Mutating a nanobody against the ribonuclease P protein of Campylobacter majalis

The target is the protein component of ribonuclease P from Campylobacter majalis.

Target sequence: MGFESLKDSKEFSLVYKEAKKWHSDVCVLFYKPSQENKIAVVASKKVGKAVVRNKSKRLLKSAFVSIARDGLVSQGTYVMIAKGGLDNFSFVNILKSLKWSMKKLGCLR

Starting nanobody, numbered sequentially along the chain: DVQLQASGGGSVQAGGSLRLSCVASQNISSAKSVGWYRQVPGSQRERVALIDDDLPLYAGSVEGRFTISRDNAKNSIYLQMNNLKPEDSAVYYCRADLGKEYWGQGTQVTVSS

Modelled complex:
Amino acid sequence: MGFESLKDSKEFSLVYKEAKKWHSDVCVLFYKPSQENKIAVVASKKVGKAVVRNKSKRLLKSAFVSIARDGLVSQGTYVMIAKGGLDNFSFVNILKSLKWSMKKLGCLR
Amino acid sequence: DVQLQASGGGSVQAGGSLRLSCVASQNISSAKSVGWYRQVPGSQRERVALIDDDLPLYAGSVEGRFTISRDNAKNSIYLQMNNLKPEDSAVYYCRADLGKEYWGQGTQVTVSS
């Protein structure tokens, strides 16, 4: 299952305003059902310096891709906002947390 | 107002064990997440272990060595720390998220080589 980058600012605004969301200690996950599969990972300066922000985005994207590759995710638009300190969790724990958030949002098949 | 009281810190040789306890002044069974953080002077507080909506999560540096648990009947959060290393030395703080964050006062853990 392939996902394209979400780039449209209007679509980001719609997701933030209308999508279901779940807060975890790893990230805030937004999910909006859609005919297209789109993903974005966001890390603000609150997460840390550029190196930490980029690592955090890569970890979340890799976790999402892993779950999506297993065919476990619903079609739609996903936005993940990284929380500070997620880079000191193991990848296994990031995966567990993201799966849990998806389960809570009803987007884990 | 919730008050958290951390205890169980102390000095131990590398390879040893400690068990931290955190007792809440009132019921915390509804907390979104509870957990333990640690801080070394001059650094930011870092996540160590937490229970996020019943899901235990661990920092990579402690996975396999530390175990977090909670006892809702006793309003308590625990951290079992095994195979301690000098780099685990820090002040350990418990935390509960009940819409507002509540923090314990901290308990010092010192691990000598």

All structures and binding outcomes here are a model's predictions, and none has been measured in the lab.

The first variant is D52T + L57S, both in CDR2. Binder D52 rests against target S24 and D25, hydrogen bonding to the D25 backbone despite their like charges, while binder L57 lies on target F89, N93 and S97. Predicted affinity decreases sharply, and the model cannot place the binder reliably. Losing leucine's nonpolar surface is a plausible cause, though either mutation could be responsible.

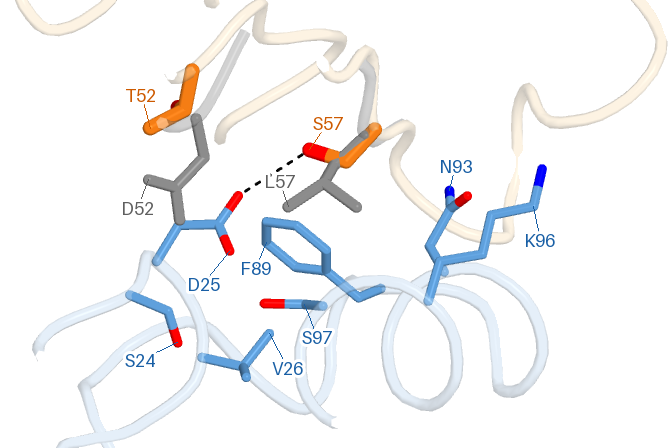
D52T + L57S near target S24, D25, F89 and N93, with old side chains gray, new ones orange and target residues blue. Dashes in these pictures mark polar contacts in a single prediction; only those that persist from model to model count as bonds in the text.

Again from the starting design comes D53F + L55F. Binder D53 touches target W22, hydrogen bonds to W100 and forms a salt bridge with K104; binder L55 leans on target K96 and W100. By the model, this variant is much less likely to bind. No dependable complex emerges, perhaps because phenylalanine cannot replace aspartate's polar contacts, or because the rings are too bulky.

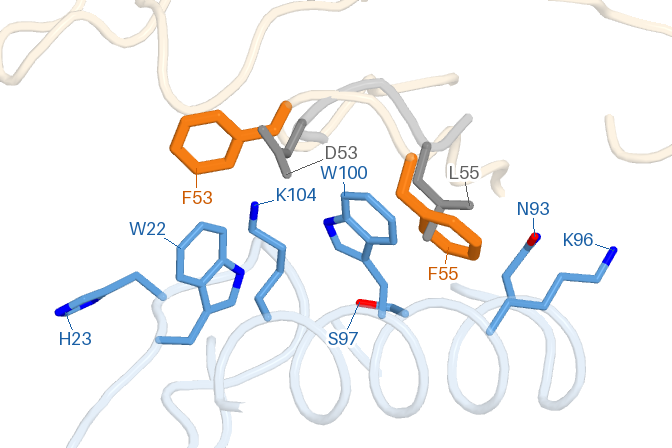
D53F + L55F beside target W22, K96, W100 and K104.

D53E + L57R lengthens the acid that pairs with target K104 and puts a positive charge in place of the leucine on target F89. Predicted affinity is far lower than at the start, with no trustworthy pose. Glutamate may reach too far, or arginine may be a poor partner for the aromatic surface.

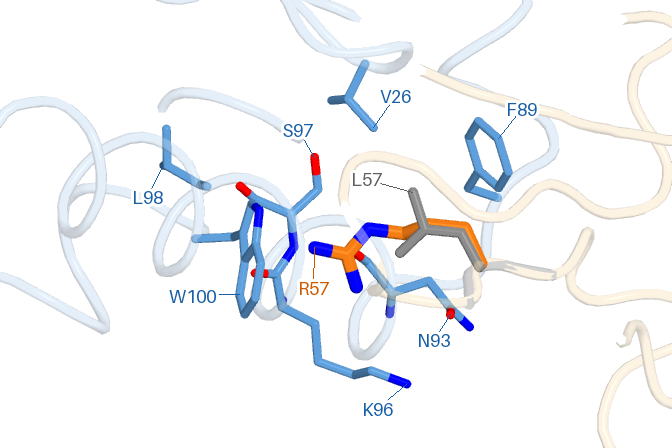
L57R overlaid on the earlier design's pose, near target F89, N93 and S97.

S33R + D52K makes two binder residues positive, both of which originally hydrogen bond to target D25. Predicted affinity decreases steeply. The model settles on no clear arrangement, so the reason is a guess: the charges should suit D25, but the long side chains may not fit where short ones did.

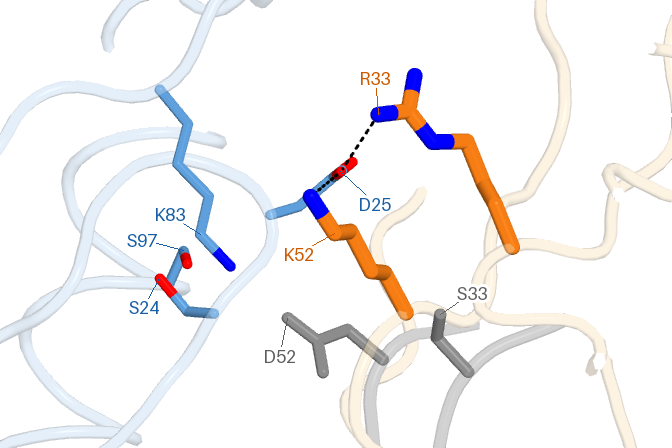
S33R + D52K around target S24, D25 and K83.

D53P changes only the aspartate facing target W22, W100 and K104. The model rates binding as much less likely and offers no reliable pose. Proline removes the charge and restricts the backbone, and either could disturb this part of CDR2.

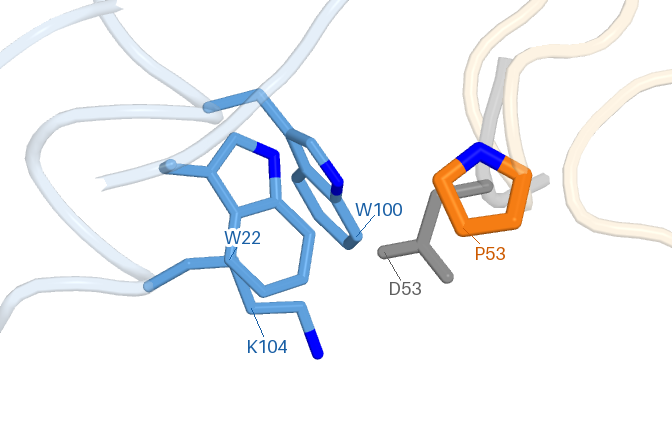
D53P with target W22, W100 and K104.

D53M replaces that same aspartate with a flexible, nonpolar side chain. Predicted affinity is again far lower, and the binder's placement is uncertain. Methionine lacks proline's backbone restriction, so their shared loss of the carboxylate that pairs with target K104 is the simplest explanation.

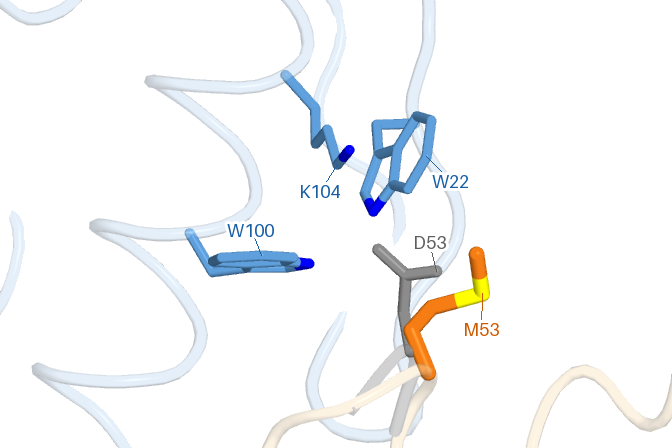
D53M next to target W22, W100 and K104.

In S33R + A59G, the binder serine that hydrogen bonds to target D25 grows, and the alanine that just grazes target N88 loses its methyl group. A large decrease in predicted affinity follows, without a credible complex. S33R is a suspect, having appeared in an earlier loss, but glycine could also loosen the backbone.

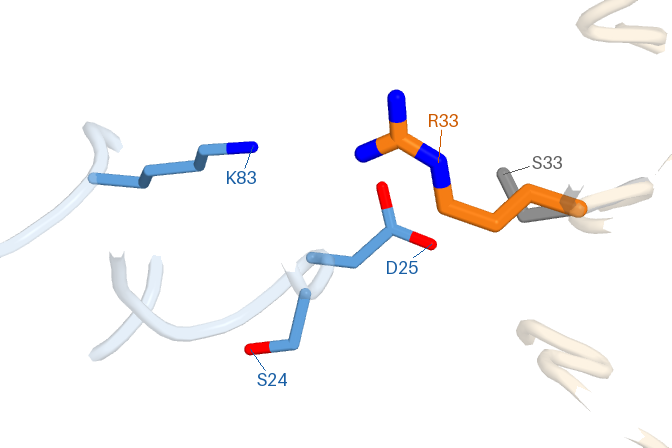
S33R overlaid on the earlier design's pose, near target S24, D25 and K83.

S33D + Y58N makes that serine acidic and shrinks binder Y58, whose backbone hydrogen bonds to target N93. This variant is far less likely to bind, by the model, which cannot dock it with confidence. Repulsion from target D25 would make sense, although Y58N may contribute.

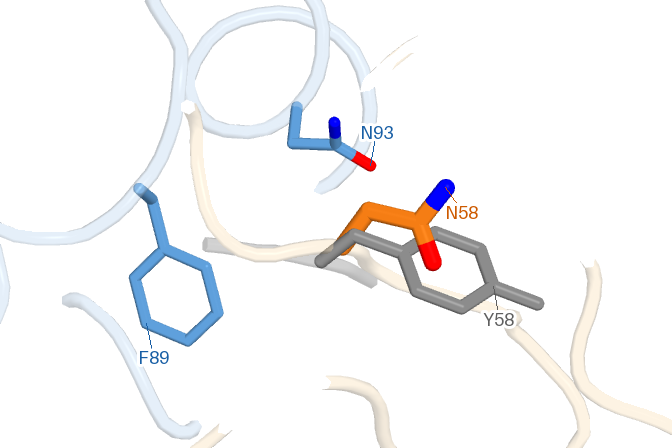
Y58N beside target F89 and N93.

L57Q + Y58F makes the leucine on target F89, N93 and S97 polar and removes the hydroxyl from the neighboring tyrosine. Predicted affinity decreases greatly, leaving no reliable contacts to inspect. Since binder residue 58 bonds through its backbone, the lost leucine packing seems the likelier cause.

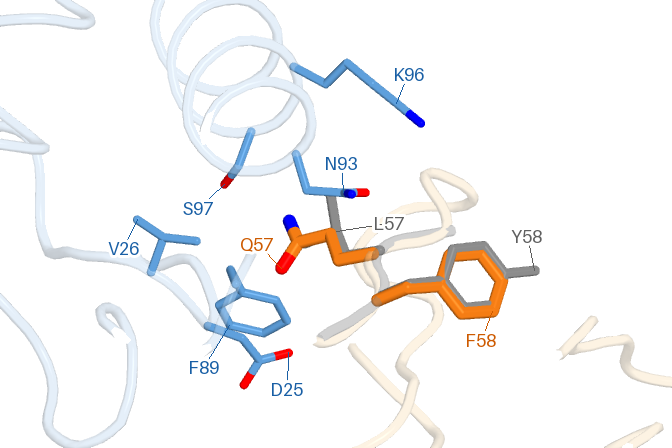
L57Q + Y58F overlaid on the earlier design's pose, near target F89, N93 and S97.

A59Y + R95S enlarges the alanine near target N88 and removes the CDR3 arginine that forms a salt bridge with target D25. The result is much lower predicted affinity and an unresolved pose. Crowding by tyrosine and loss of the charge pair are both possible reasons.

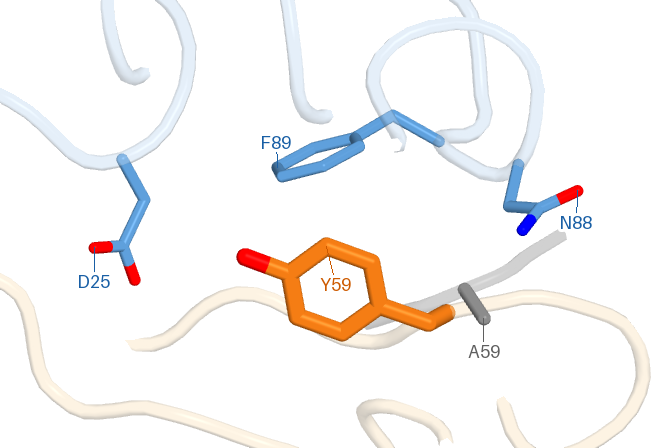
A59Y near target D25, N88 and F89.

K32S + D53G trims binder K32, which lies against target H23 and hydrogen bonds to its backbone, and removes the side chain paired with target K104. Binding becomes much less likely in the model, with no convincing placement. This fits a need for aspartate at binder position 53, but says little about K32S alone.

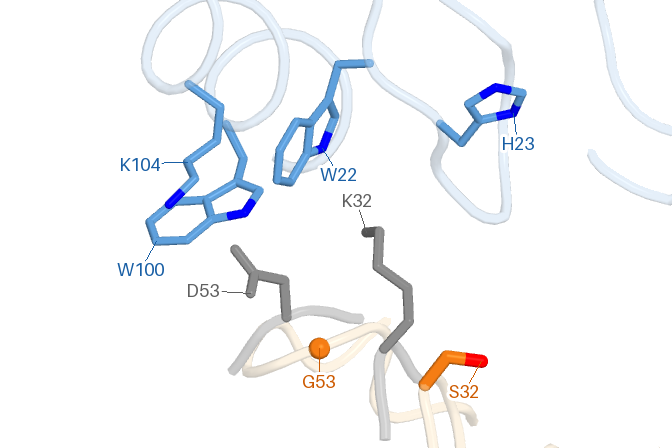
K32S + D53G with target W22, H23, W100 and K104.

P56G + L57F replaces the proline whose backbone hydrogen bonds to target K96, along with the leucine on target F89. Predicted affinity is far below that of the starting design, still the best design so far, and the pose is unreliable. Phenylalanine is nonpolar too, so shape may matter at binder position 57, or glycine may make the loop too mobile.

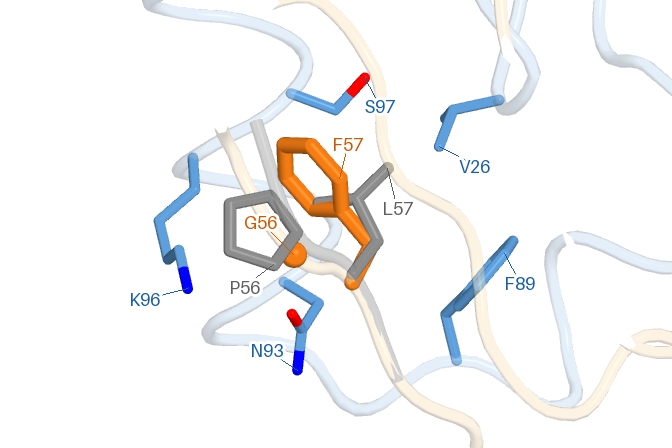
P56G + L57F overlaid on the earlier design's pose, near target F89, N93 and K96.

D54G + Y58I changes a binder aspartate with no lasting target contact and the tyrosine whose backbone bonds to target N93. Predicted affinity increases, making this the best design so far. Binder G54 makes no steady contact either, and I58 keeps the backbone bond. Elsewhere, binder D53 loses its backbone hydrogen bond to target W100, and binder R95 its salt bridge with target D25. The contacts do not explain the gain; glycine might ease the CDR2 turn, or isoleucine might favor an extended backbone.

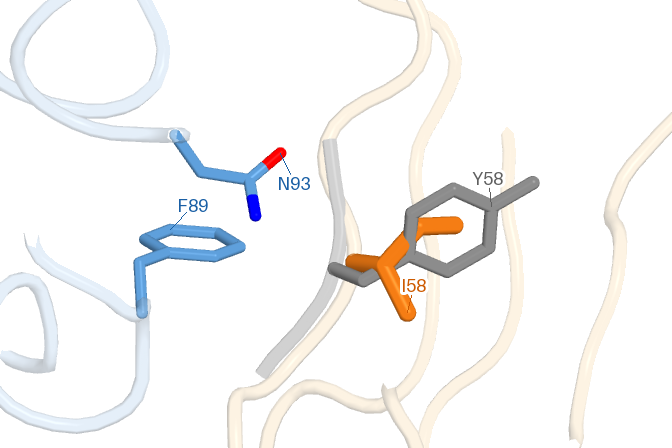
Y58I beside target F89 and N93.

With both mutations carried forward, L55I alters the leucine now resting on target K96, S97 and W100. Predicted affinity decreases sharply, and the model no longer finds a dependable pose. The two side chains are equal in size and both nonpolar, which suggests that branching next to the backbone fits poorly here.

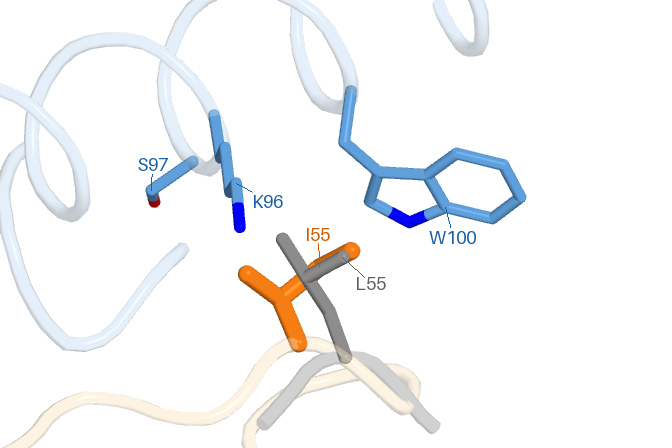
L55I against target K96, S97 and W100.

K100R changes a lysine in the binder's CDR3 that has no stable contact with the target. Predicted affinity is essentially unchanged, so the lysine stays. Arginine finds no steady partner either, which probably explains why the swap matters so little.

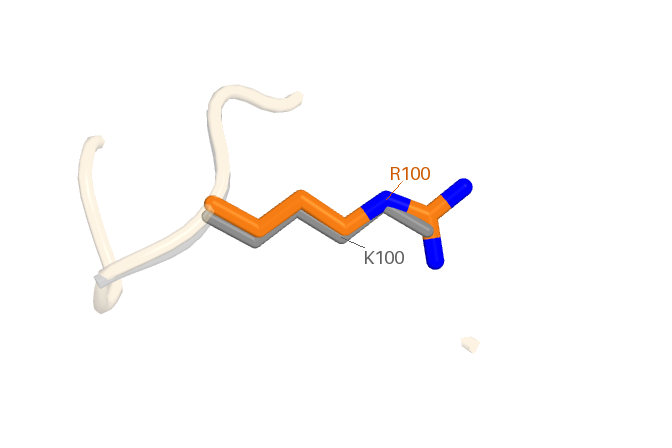
K100R on the binder, with no target residue close enough to be drawn.

I58Q puts a polar side chain on the binder residue whose backbone bonds to target N93. Predicted affinity is lower, and isoleucine is retained. The backbone bond survives, but binder E63 loses its hydrogen bond to target N93. The side chain at binder position 58 may therefore act indirectly, by positioning nearby residues.

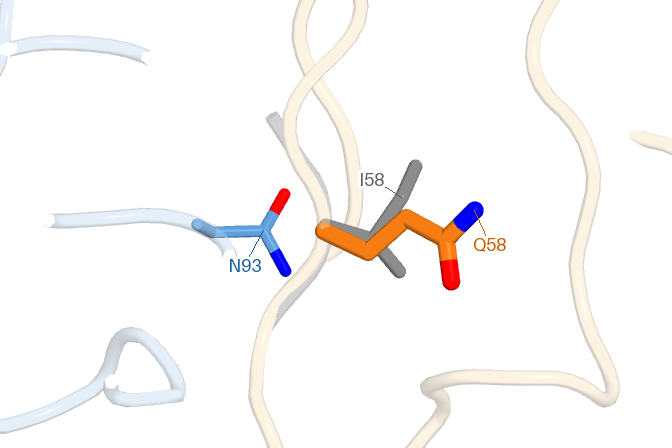
I58Q next to target N93.

K32R + E101D preserves both charges. In the best design so far, binder K32 touches target H23 and sits near the like charge of target K83, while binder E101 in CDR3 has no regular contact. By the model, the variant is more likely to bind, and both mutations are kept. Binder R32 remains near target K83 but now meets S24 and forms a salt bridge with D25, and binder R47 gains contact with target G85. The new charge pair may help, although its effect cannot be separated from that of E101D.

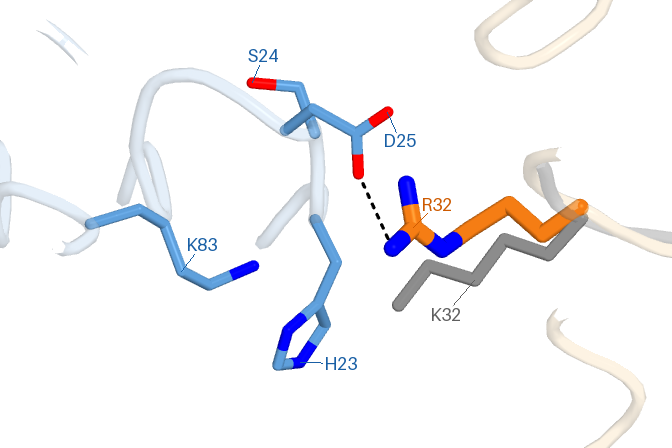
K32R among target H23, S24, D25 and K83.

L50F enlarges a CDR2 leucine that sits against target D25 and F89. Predicted affinity increases greatly, and the mutation is kept. Binder F50 touches the same residues, while binder R47, in the framework, now lies against target D25, forming a salt bridge with it and a hydrogen bond to its backbone. Binder L55 loses contact with target S97. The ring probably fills the space beside target F89 better, and may help bring the arginine into position.

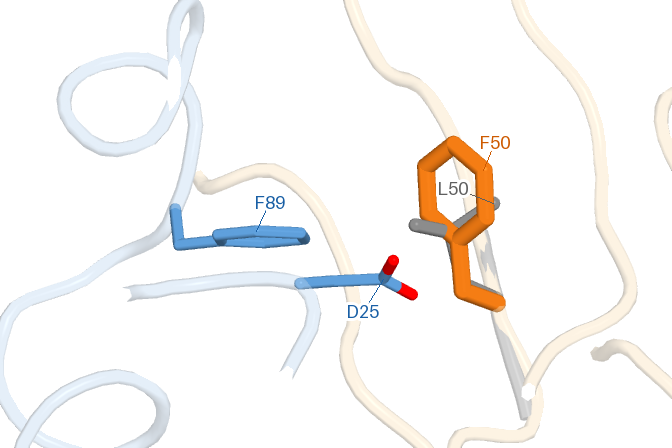
L50F against target D25 and F89.

The best design overall carries K32R + L50F + D54G + Y58I + E101D, with a confidently modelled interface and far higher predicted affinity than the start.

Final sequence: DVQLQASGGGSVQAGGSLRLSCVASQNISSARSVGWYRQVPGSQRERVAFIDDGLPLIAGSVEGRFTISRDNAKNSIYLQMNNLKPEDSAVYYCRADLGKDYWGQGTQVTVSS

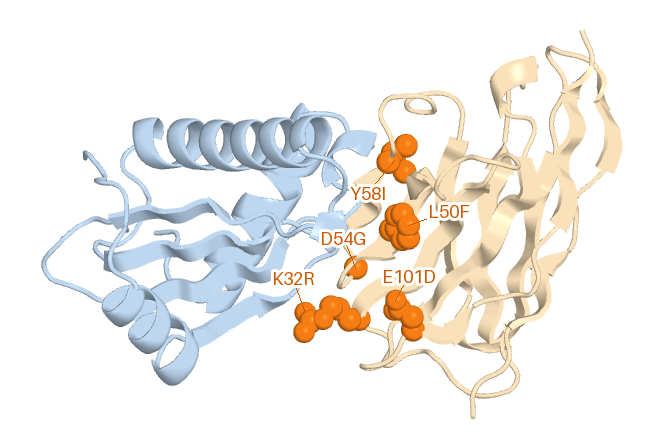
The final complex, with the target pale blue, the binder pale orange and the side chains that differ from the start as orange spheres.

The predictions favor an interface carried mainly by CDR2, with closely fitting nonpolar side chains: binder F50 and L57 on target F89, and binder L55 on target K96 and W100. They also favor aspartate at binder position 53, facing target W100 and K104. Single mutations support the choices at 50, 53 and 55, whereas the case for L57 rests on paired ones.

Around target D25, the favored design has binder S33, R47, D52 and R95, whose salt bridge is present again in the final complex. Binder R32 there simply rests on target H23, so its own salt bridge looks dispensable. Binder E63 hydrogen bonds to target S90 and N93, and the backbones of binder I58 and G60 bond to target N93 and N88, respectively.

The predictions argue against removing the acid at binder position 53, moving the branch point at 55, or putting glutamine at 58. Less certainly, they discourage replacing L57 or adding a charge at 33. The clearest predicted gain comes from an aromatic ring at binder position 50, with the polar residues around it left in place.